Student: Which surface does this binder cover? The target is an RNA-binding S4 domain-containing protein from Brockia lithotrophica.

Target sequence: MRLDKYLKEARVVKRRTVAKILCDAGKVRVDGRVAKAGLVLRGGEKVEVEYAGKRIRLLVGPPGGPPYLSREEERISPGEFGSHAGKGESLFAFGEEDTSSPF

Starting minibinder: SSSEEMEELKEKLKRIVREVKRAEKKDPEIIRRFTNEALDIFVEFVEEELDEEEDEKEVEELVKFYKEIVKEIKKLAQ

Modelled complex:
């Protein structure tokens, strides 16, 4: 199952589009590595998602089984930027092409 | 209603771009903080204020707007 579809199925997010945006921003890790939305999950991976002041950790369930075998959620301080700073590589995957400021 | 809330969200994102423009130095850490703030504001709104099924056009509009904001922040950081 694709990572972006998984994040919706596991109810980490309501929308697959938001899952893709989080992946592109470097907010999703699979087995400790920043993962792209198209990564195929096999079951047994450790997924970590961090956004909006929270961290969600999932142990991916087997194919045909539950979406996860365990789920943990903790709050982190958004104001102190309890951030993945310096770990995300594809943070600027969006917003290419445009030549002028609309703002 | 949700139309007013969408405009308030858009204004918050525009303020971030103005802050990036006003920054005397556009070092990568400051730009990363602004892009993270924009992401969190956008995701919180879309996931908490919009309904899963009924607001699809609004979500599409906001995604497009958010992507333009990120693009502008990246341009200003170059």
């Amino acid at each position: 199952m694709r990572l972006d579809k998984y994040l919706k199925e596991a109810r980490v997010v309501k929308r697959r589009t938001v899952a893709k945006i989080l992946c592109d921003a470097g907010k999703v890790r699979v087995d400790g590595r920043v993962a792209k939305a198209g990564l195929v999950l096999r079951g047994g991976e450790k997924v970590e998602v961090e956004y909006a002041g929270k961290r969600i950790r999932l142990l991916v369930g087997p194919p045909g089984g539950p979406p996860y075998l365990s789920r943990e959620e903790e709050r982190i301080s958004p104001g102190e930027f309890g951030s993945h700073a310096g770990k995300g590589e594809s943070l600027f995957a969006f917003g290419e092409e445009d030549t002028s400021s609309p703002f | 209603s949700s139309s007013e809330e969408m405009e308030e969200l858009k204004e918050k994102l525009k303020r971030i771009v103005r802050e990036v423009k006003r920054a005397e130095k556009k070092d990568p850490e400051i730009i990363r903080r602004f892009t993270n703030e924009a992401l969190d504001i956008f995701v919180e709104f879309v996931e908490e204020e919009l309904d899963e099924e009924e607001d699809e056009k609004e979500v599409e509009e906001l995604v497009k707007f958010y992507k333009e904001i990120v693009k502008e922040i990246k341009k200003l950081a170059q």

Tutor: Binder helices 2 and 3 cover the target's helical Val18, Ile21 and Leu22 and nearby Tyr51, flanked by positively charged Lys14, Arg15 and Lys27. Every structure and outcome here is a model's prediction rather than a measurement. Mutated residues are always the binder's, and their partners the target's.

Student: What do T35S, E47M and K71R do? Glu47 contacts Val13, Lys14 and Val18; the others have no steady partner.

Tutor: The variant underperforms in silico. Met47 keeps Val13 and one backbone hydrogen bond to Lys14, but loses Val18 and a second bond, which probably needs the carboxylate.

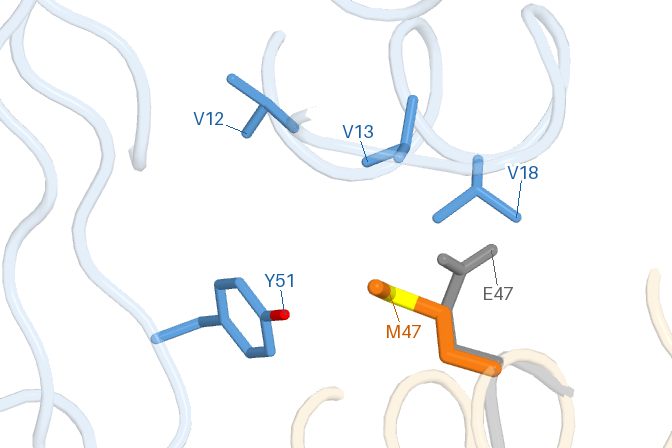
E47M near Val13 and Val18, with the old side chain gray, the new one orange and target residues blue. The close-ups each come from a single predicted structure, whose polar contacts are dashed; the text follows the consensus of the predictions, so the two can differ.

Student: And I41L, D51I and V63A? Ile41 is free of the target, Asp51's backbone bonds to Arg15, and Val63 rests on Thr17 and Ile21.

Tutor: Computed binding goes up, making this the parent sequence. Ile51 and Ala63 only graze the target, but the binder shifts: its Val46 reaches Val18, its Val59 reaches Thr17, and its Leu50 backbone bonds to Arg15. Smaller Ala63 may allow that reseating, though no mutation is isolated.

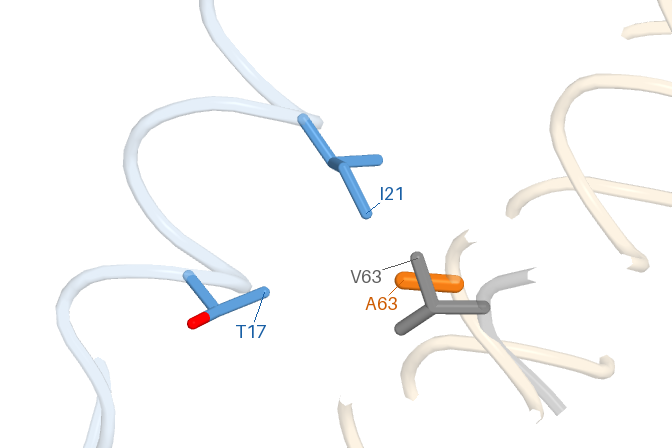
V63A beside Thr17 and Ile21.

Student: What about D40F, E44K and F45Y? Asp40 hydrogen-bonds to Ala52's backbone, Glu44 lies against Ala52, and Phe45 has no partner.

Tutor: They are predicted to destabilize the complex. None of the new residues makes steady contact. Losing both holds on Ala52 may matter, as may adding lysine near a positive surface.

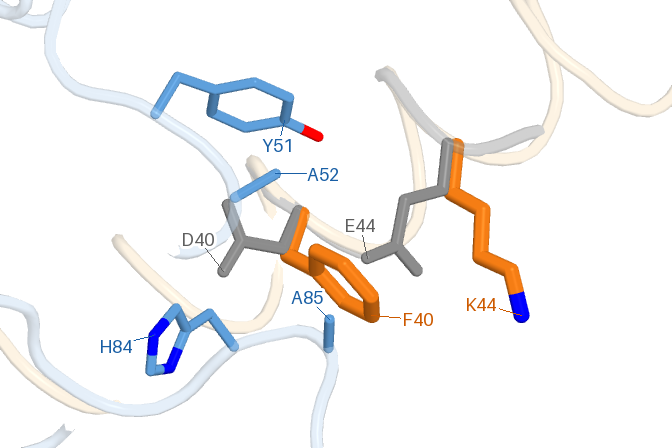
D40F and E44K near Tyr51 and Ala52.

Student: How do E44Y, E47V and D55Y fare? Glu44 touches Ala52, Glu47 grips the Lys14 loop, and Asp55 brushes Arg15.

Tutor: Computed binding goes down sharply. The tyrosines keep similar contacts, but Val47 loses all its partners, and packing elsewhere loosens. Valine is short and has no hydrogen-bonding side chain, making it the likeliest cause.

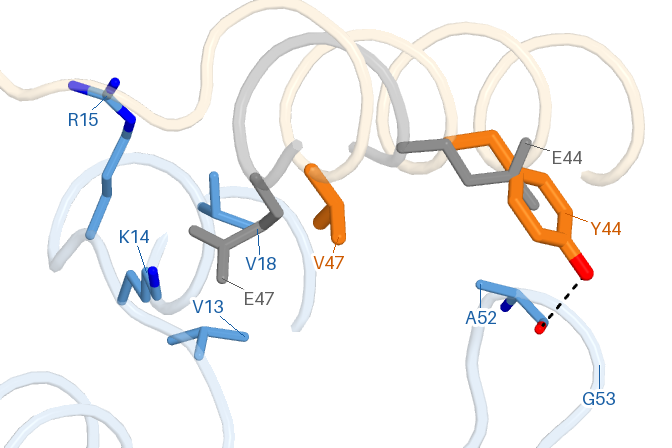
E47V and E44Y with Val13, Lys14, Val18 and Ala52.

Student: Take N36S, V43I and A63G. Asn36 bonds to Lys27, Val43 sits on Val18 and Tyr51, and Ala63 skims Thr17 and Ile21.

Tutor: This underperforms the parent sequence in silico. Ser36 keeps the bond and Ile43 adds Leu22, but the binder's Leu39 loses Leu22, and its Val46 and Glu47 lose Val18. Isoleucine may crowd its neighbors, while glycine may weaken helix 3.

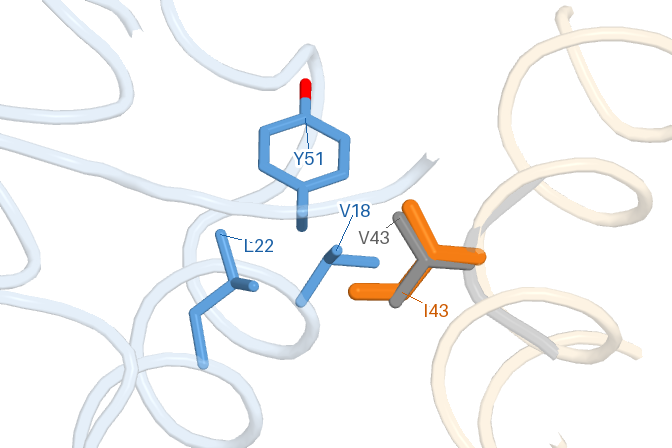
V43I among Val18, Leu22 and Tyr51.

Student: What follows from R22K, N36D and E56D? Arg22 has no partner, Asn36 bonds to Lys27, and Glu56 forms a salt bridge with Arg15.

Tutor: Computed binding is about unchanged, so the parent sequence stays. Asp36 makes a salt bridge with Lys27, and Asp56 still pairs with Arg15, suggesting either acid can serve there.

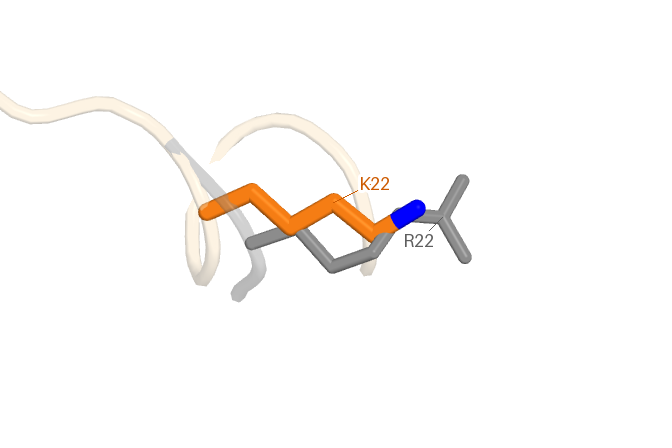
R22K, with no target residue close enough to draw.

Student: And L39S, E47Y and V59D? Leu39 touches Leu22, Ala25 and Lys27, Glu47 holds the Lys14 loop, and Val59 meets Arg15 and Thr17.

Tutor: They are predicted to destabilize the complex severely. No reliable binding arrangement emerges, so new contacts cannot be read. Making two nonpolar contacts polar while replacing Glu47 plausibly removes too much support.

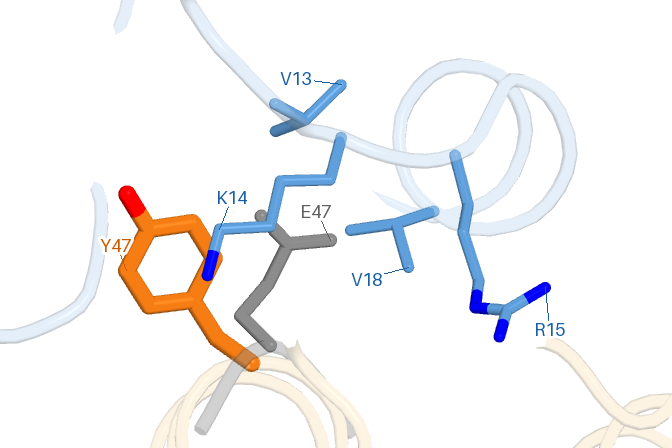
E47Y laid onto the parent sequence's pose, near Val13, Lys14, Arg15 and Val18.

Student: What of V46F, L50I and E56A? Val46 touches Val18, while Leu50's backbone and Glu56's side chain both hold Arg15.

Tutor: The variant underperforms badly in silico. Phe46 still meets Val18, but Ile50 and Ala56 release Arg15, which the binder's Ile51 picks up instead. The missing salt bridge may hurt, and the bulky ring may displace the binder's Glu47, which loses packing.

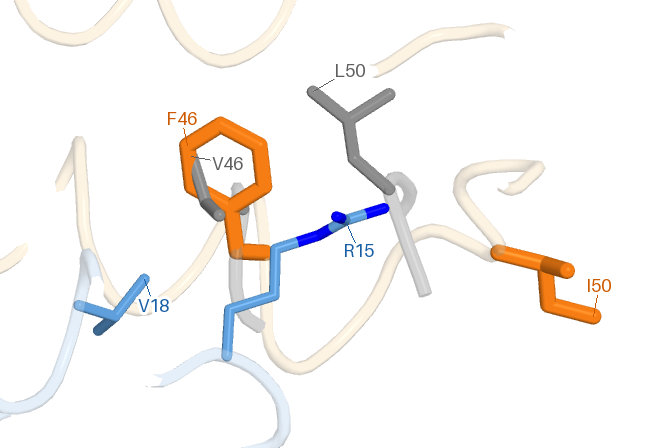
V46F and L50I near Arg15 and Val18.

Student: How about V43L, E52R and E53D? Val43 contacts Val18 and Tyr51, Glu52's backbone bonds to Arg15, and Glu53 grazes Arg15.

Tutor: Computed binding goes down steeply. Leu43 trades Val18 for Leu22, Arg52 and Asp53 make no steady contact, and the binder's Asp40 loses Ala52. Longer leucine may push helix 2 out of place.

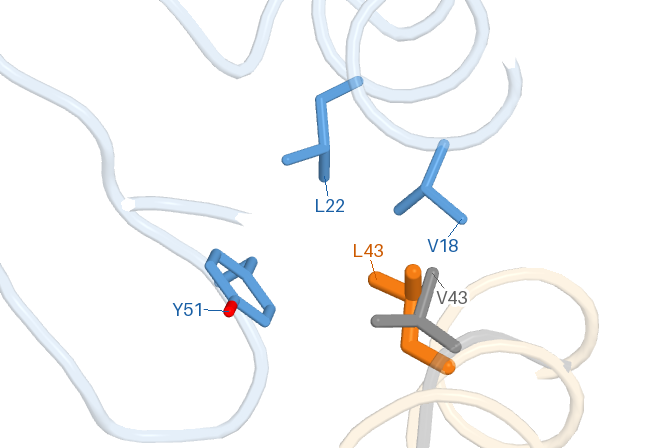
V43L with Val18, Leu22 and Tyr51.

Student: What happens with E44Y, I51G and E56D? Glu44 touches Ala52, Ile51 brushes Lys14 and Arg15, and Glu56 pairs with Arg15.

Tutor: The complex is predicted to be destabilized. Tyr44 loses Ala52, while Asp56 keeps the salt bridge. Gly51 and the binder's Glu54 make backbone bonds to Arg15, replacing those from binder positions 50 and 52. Flexible glycine may be rearranging the loop.

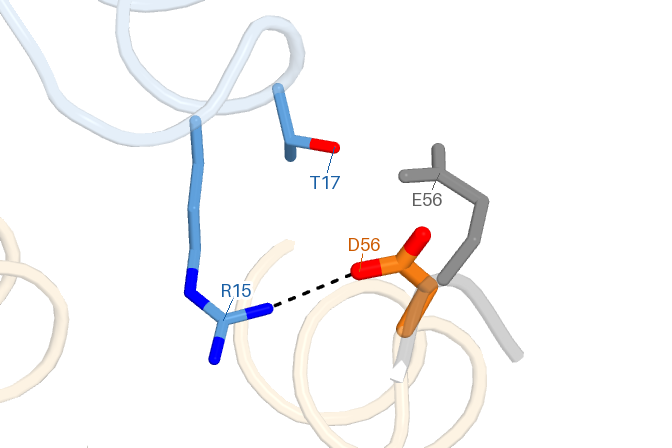
E56D near Arg15 and Thr17.

Student: Consider N36D, D40F and K64N. Asn36 bonds to Lys27, Asp40 bonds to Ala52, and Lys64 has no partner.

Tutor: This variant outperforms in silico and becomes the parent sequence. Asp36 forms a salt bridge with Lys27, Phe40 lies on Ala52, and the binder's Leu39 gains Tyr51. Charge pairing and nonpolar packing may cooperate, but neither N36D nor D40F brought a gain in its earlier combination, so credit stays shared.

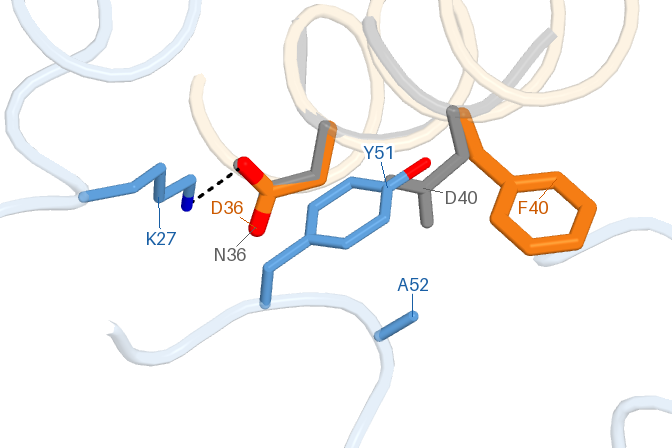
D40F and N36D with Lys27, Tyr51 and Ala52.

Student: And E19S, V43L and I69D? Glu19 touches Phe94, Val43 sits on Val18 and Tyr51, and Ile69 has no target contact.

Tutor: Computed binding goes down a long way. Ser19 loses Phe94. Leu43 adds Ile21 and Leu22, yet the binder's Leu39 loses Leu22 and Tyr51, and its Phe40 loses Ala52. Crowding again seems plausible, though Asp69 might also disturb the binder's fold.

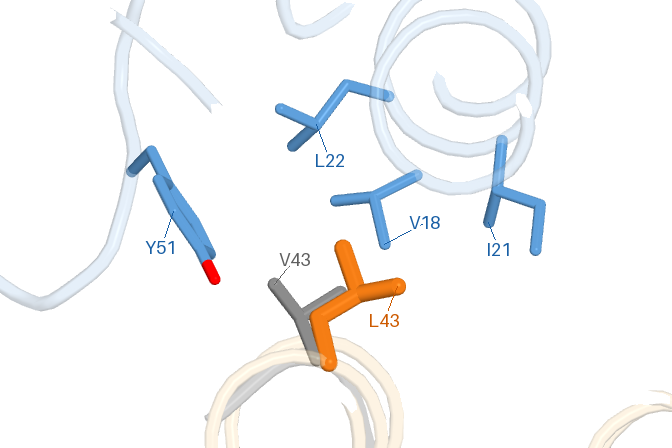
V43L against Val18, Ile21, Leu22 and Tyr51.

Student: What do K12Q, R22N and K67L do? Of those residues, only Lys67 touches the target, at Ile21.

Tutor: The variant performs about level in silico and is not carried forward. None of the replacements has a steady partner, so that Ile21 contact looks dispensable.

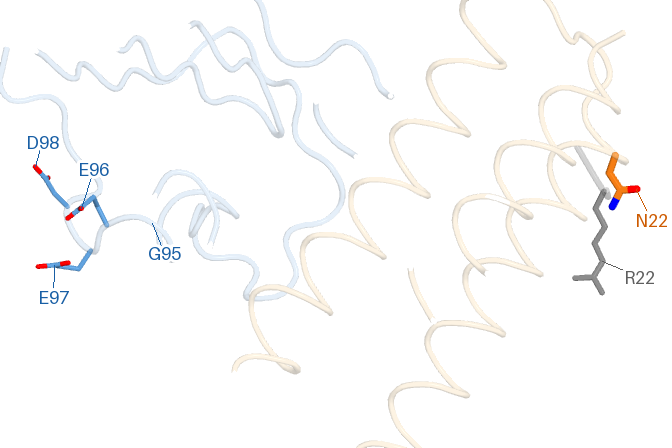
R22N near Gly95, Glu96, Glu97 and Asp98.

Student: What about I30V, E37K and E52R? Ile30 grazes Phe92, Glu37 skims Ser90, Leu91 and Phe94, and Glu52's backbone bonds to Arg15.

Tutor: Computed binding holds roughly steady, and the parent sequence stays. Val30 and Lys37 lose those light touches. Arg52 keeps the bond, presumably because a backbone bond can survive a side-chain swap, although it was lost in the earlier variant with E52R.

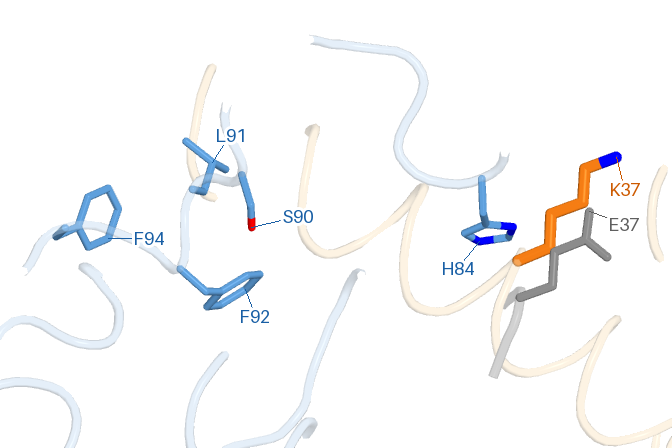
E37K near Ser90, Leu91, Phe92 and Phe94.

Student: How do K14M, E56K and A63V compare? The binder's Lys14 now has no partner, Glu56 pairs with Arg15, and Ala63 brushes Thr17 and Ile21.

Tutor: Together they are predicted to destabilize the complex. Met14 stays unengaged and Val63 makes the same faint contacts. Lys56 loses the salt bridge and puts like charge near Arg15, the likeliest explanation.

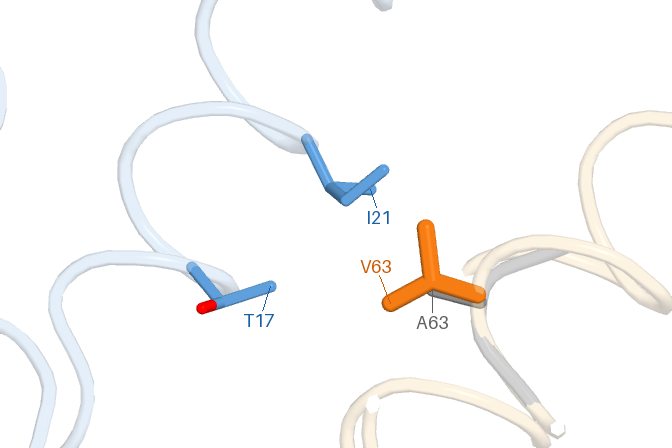
A63V beside Thr17 and Ile21.

Student: Take D36S, F65L and I69V. Asp36 pairs with Lys27; the others have no steady target contact.

Tutor: The variant underperforms in silico. Ser36 touches Phe81 instead of Lys27. The lost charge pair may explain it, or the two smaller side chains may loosen the binder's own packing.

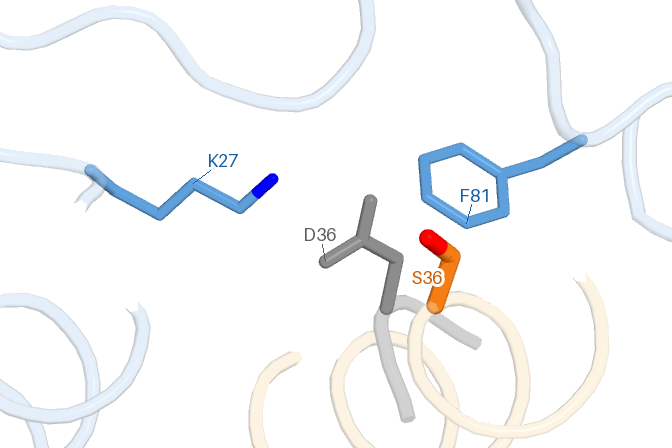
D36S with Lys27 and Phe81.

Student: And D36G, D55Y and E56H? Asp36 pairs with Lys27, Asp55 grazes Arg15, and Glu56 pairs with Arg15.

Tutor: Computed binding goes down. Gly36 has no partner, and Tyr55 and His56 only brush Arg15. The binder's Glu53 gains a salt bridge with Lys8, which apparently cannot offset the two that are lost.

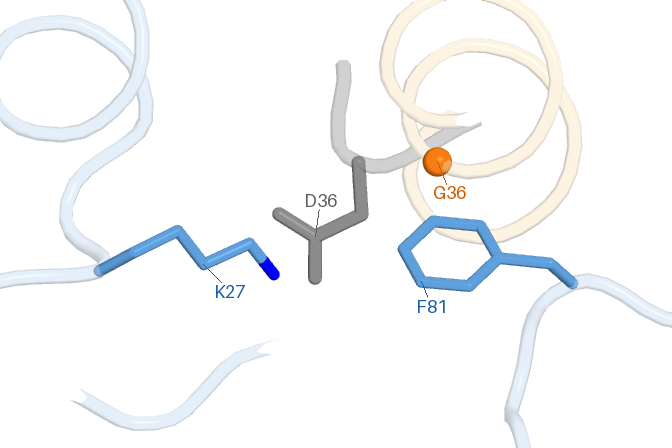
D36G near Lys27 and Phe81.

Student: Which design is best overall?

Tutor: The parent sequence carrying I41L, D51I and V63A plus N36D, D40F and K64N. It far outperforms the start in silico, with a confidently predicted interface.

Final sequence: SSSEEMEELKEKLKRIVREVKRAEKKDPEIIRRFTDEALFLFVEFVEEELIEEEDEKEVEELANFYKEIVKEIKKLAQ

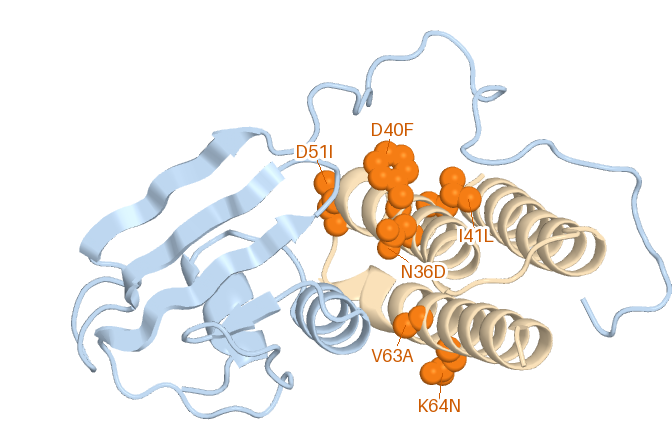
The final complex, with the target pale blue, the binder pale orange and side chains changed from the start as orange spheres.

Student: So what does this target want from a binder?

Tutor: The predictions favor a nonpolar center with acids around it, though every variant combines mutations, so single-position lessons are inferences. On the binder, Leu39, Phe42, Val43, Val46 and Tyr66 cover the target's Val18, Ile21, Leu22 and Tyr51, while Val59 meets Arg15 and Thr17. Phe40 can cover the target's Ala52, and small Ala63 suits the space by Ile21.

At the rim, they favor binder Glu47 for the backbone of the target's Lys14 and Arg15, an acid at binder position 56 for Arg15, and Asp36 for Lys27. The binder's loop at 50 to 52 should keep its backbone bonds to Arg15.

They disfavor larger side chains at binder positions 43 and 46, polar ones at 39 and 59, glycine at 36, 51 or 63, replacing Glu47, and removing the negative charge at 56.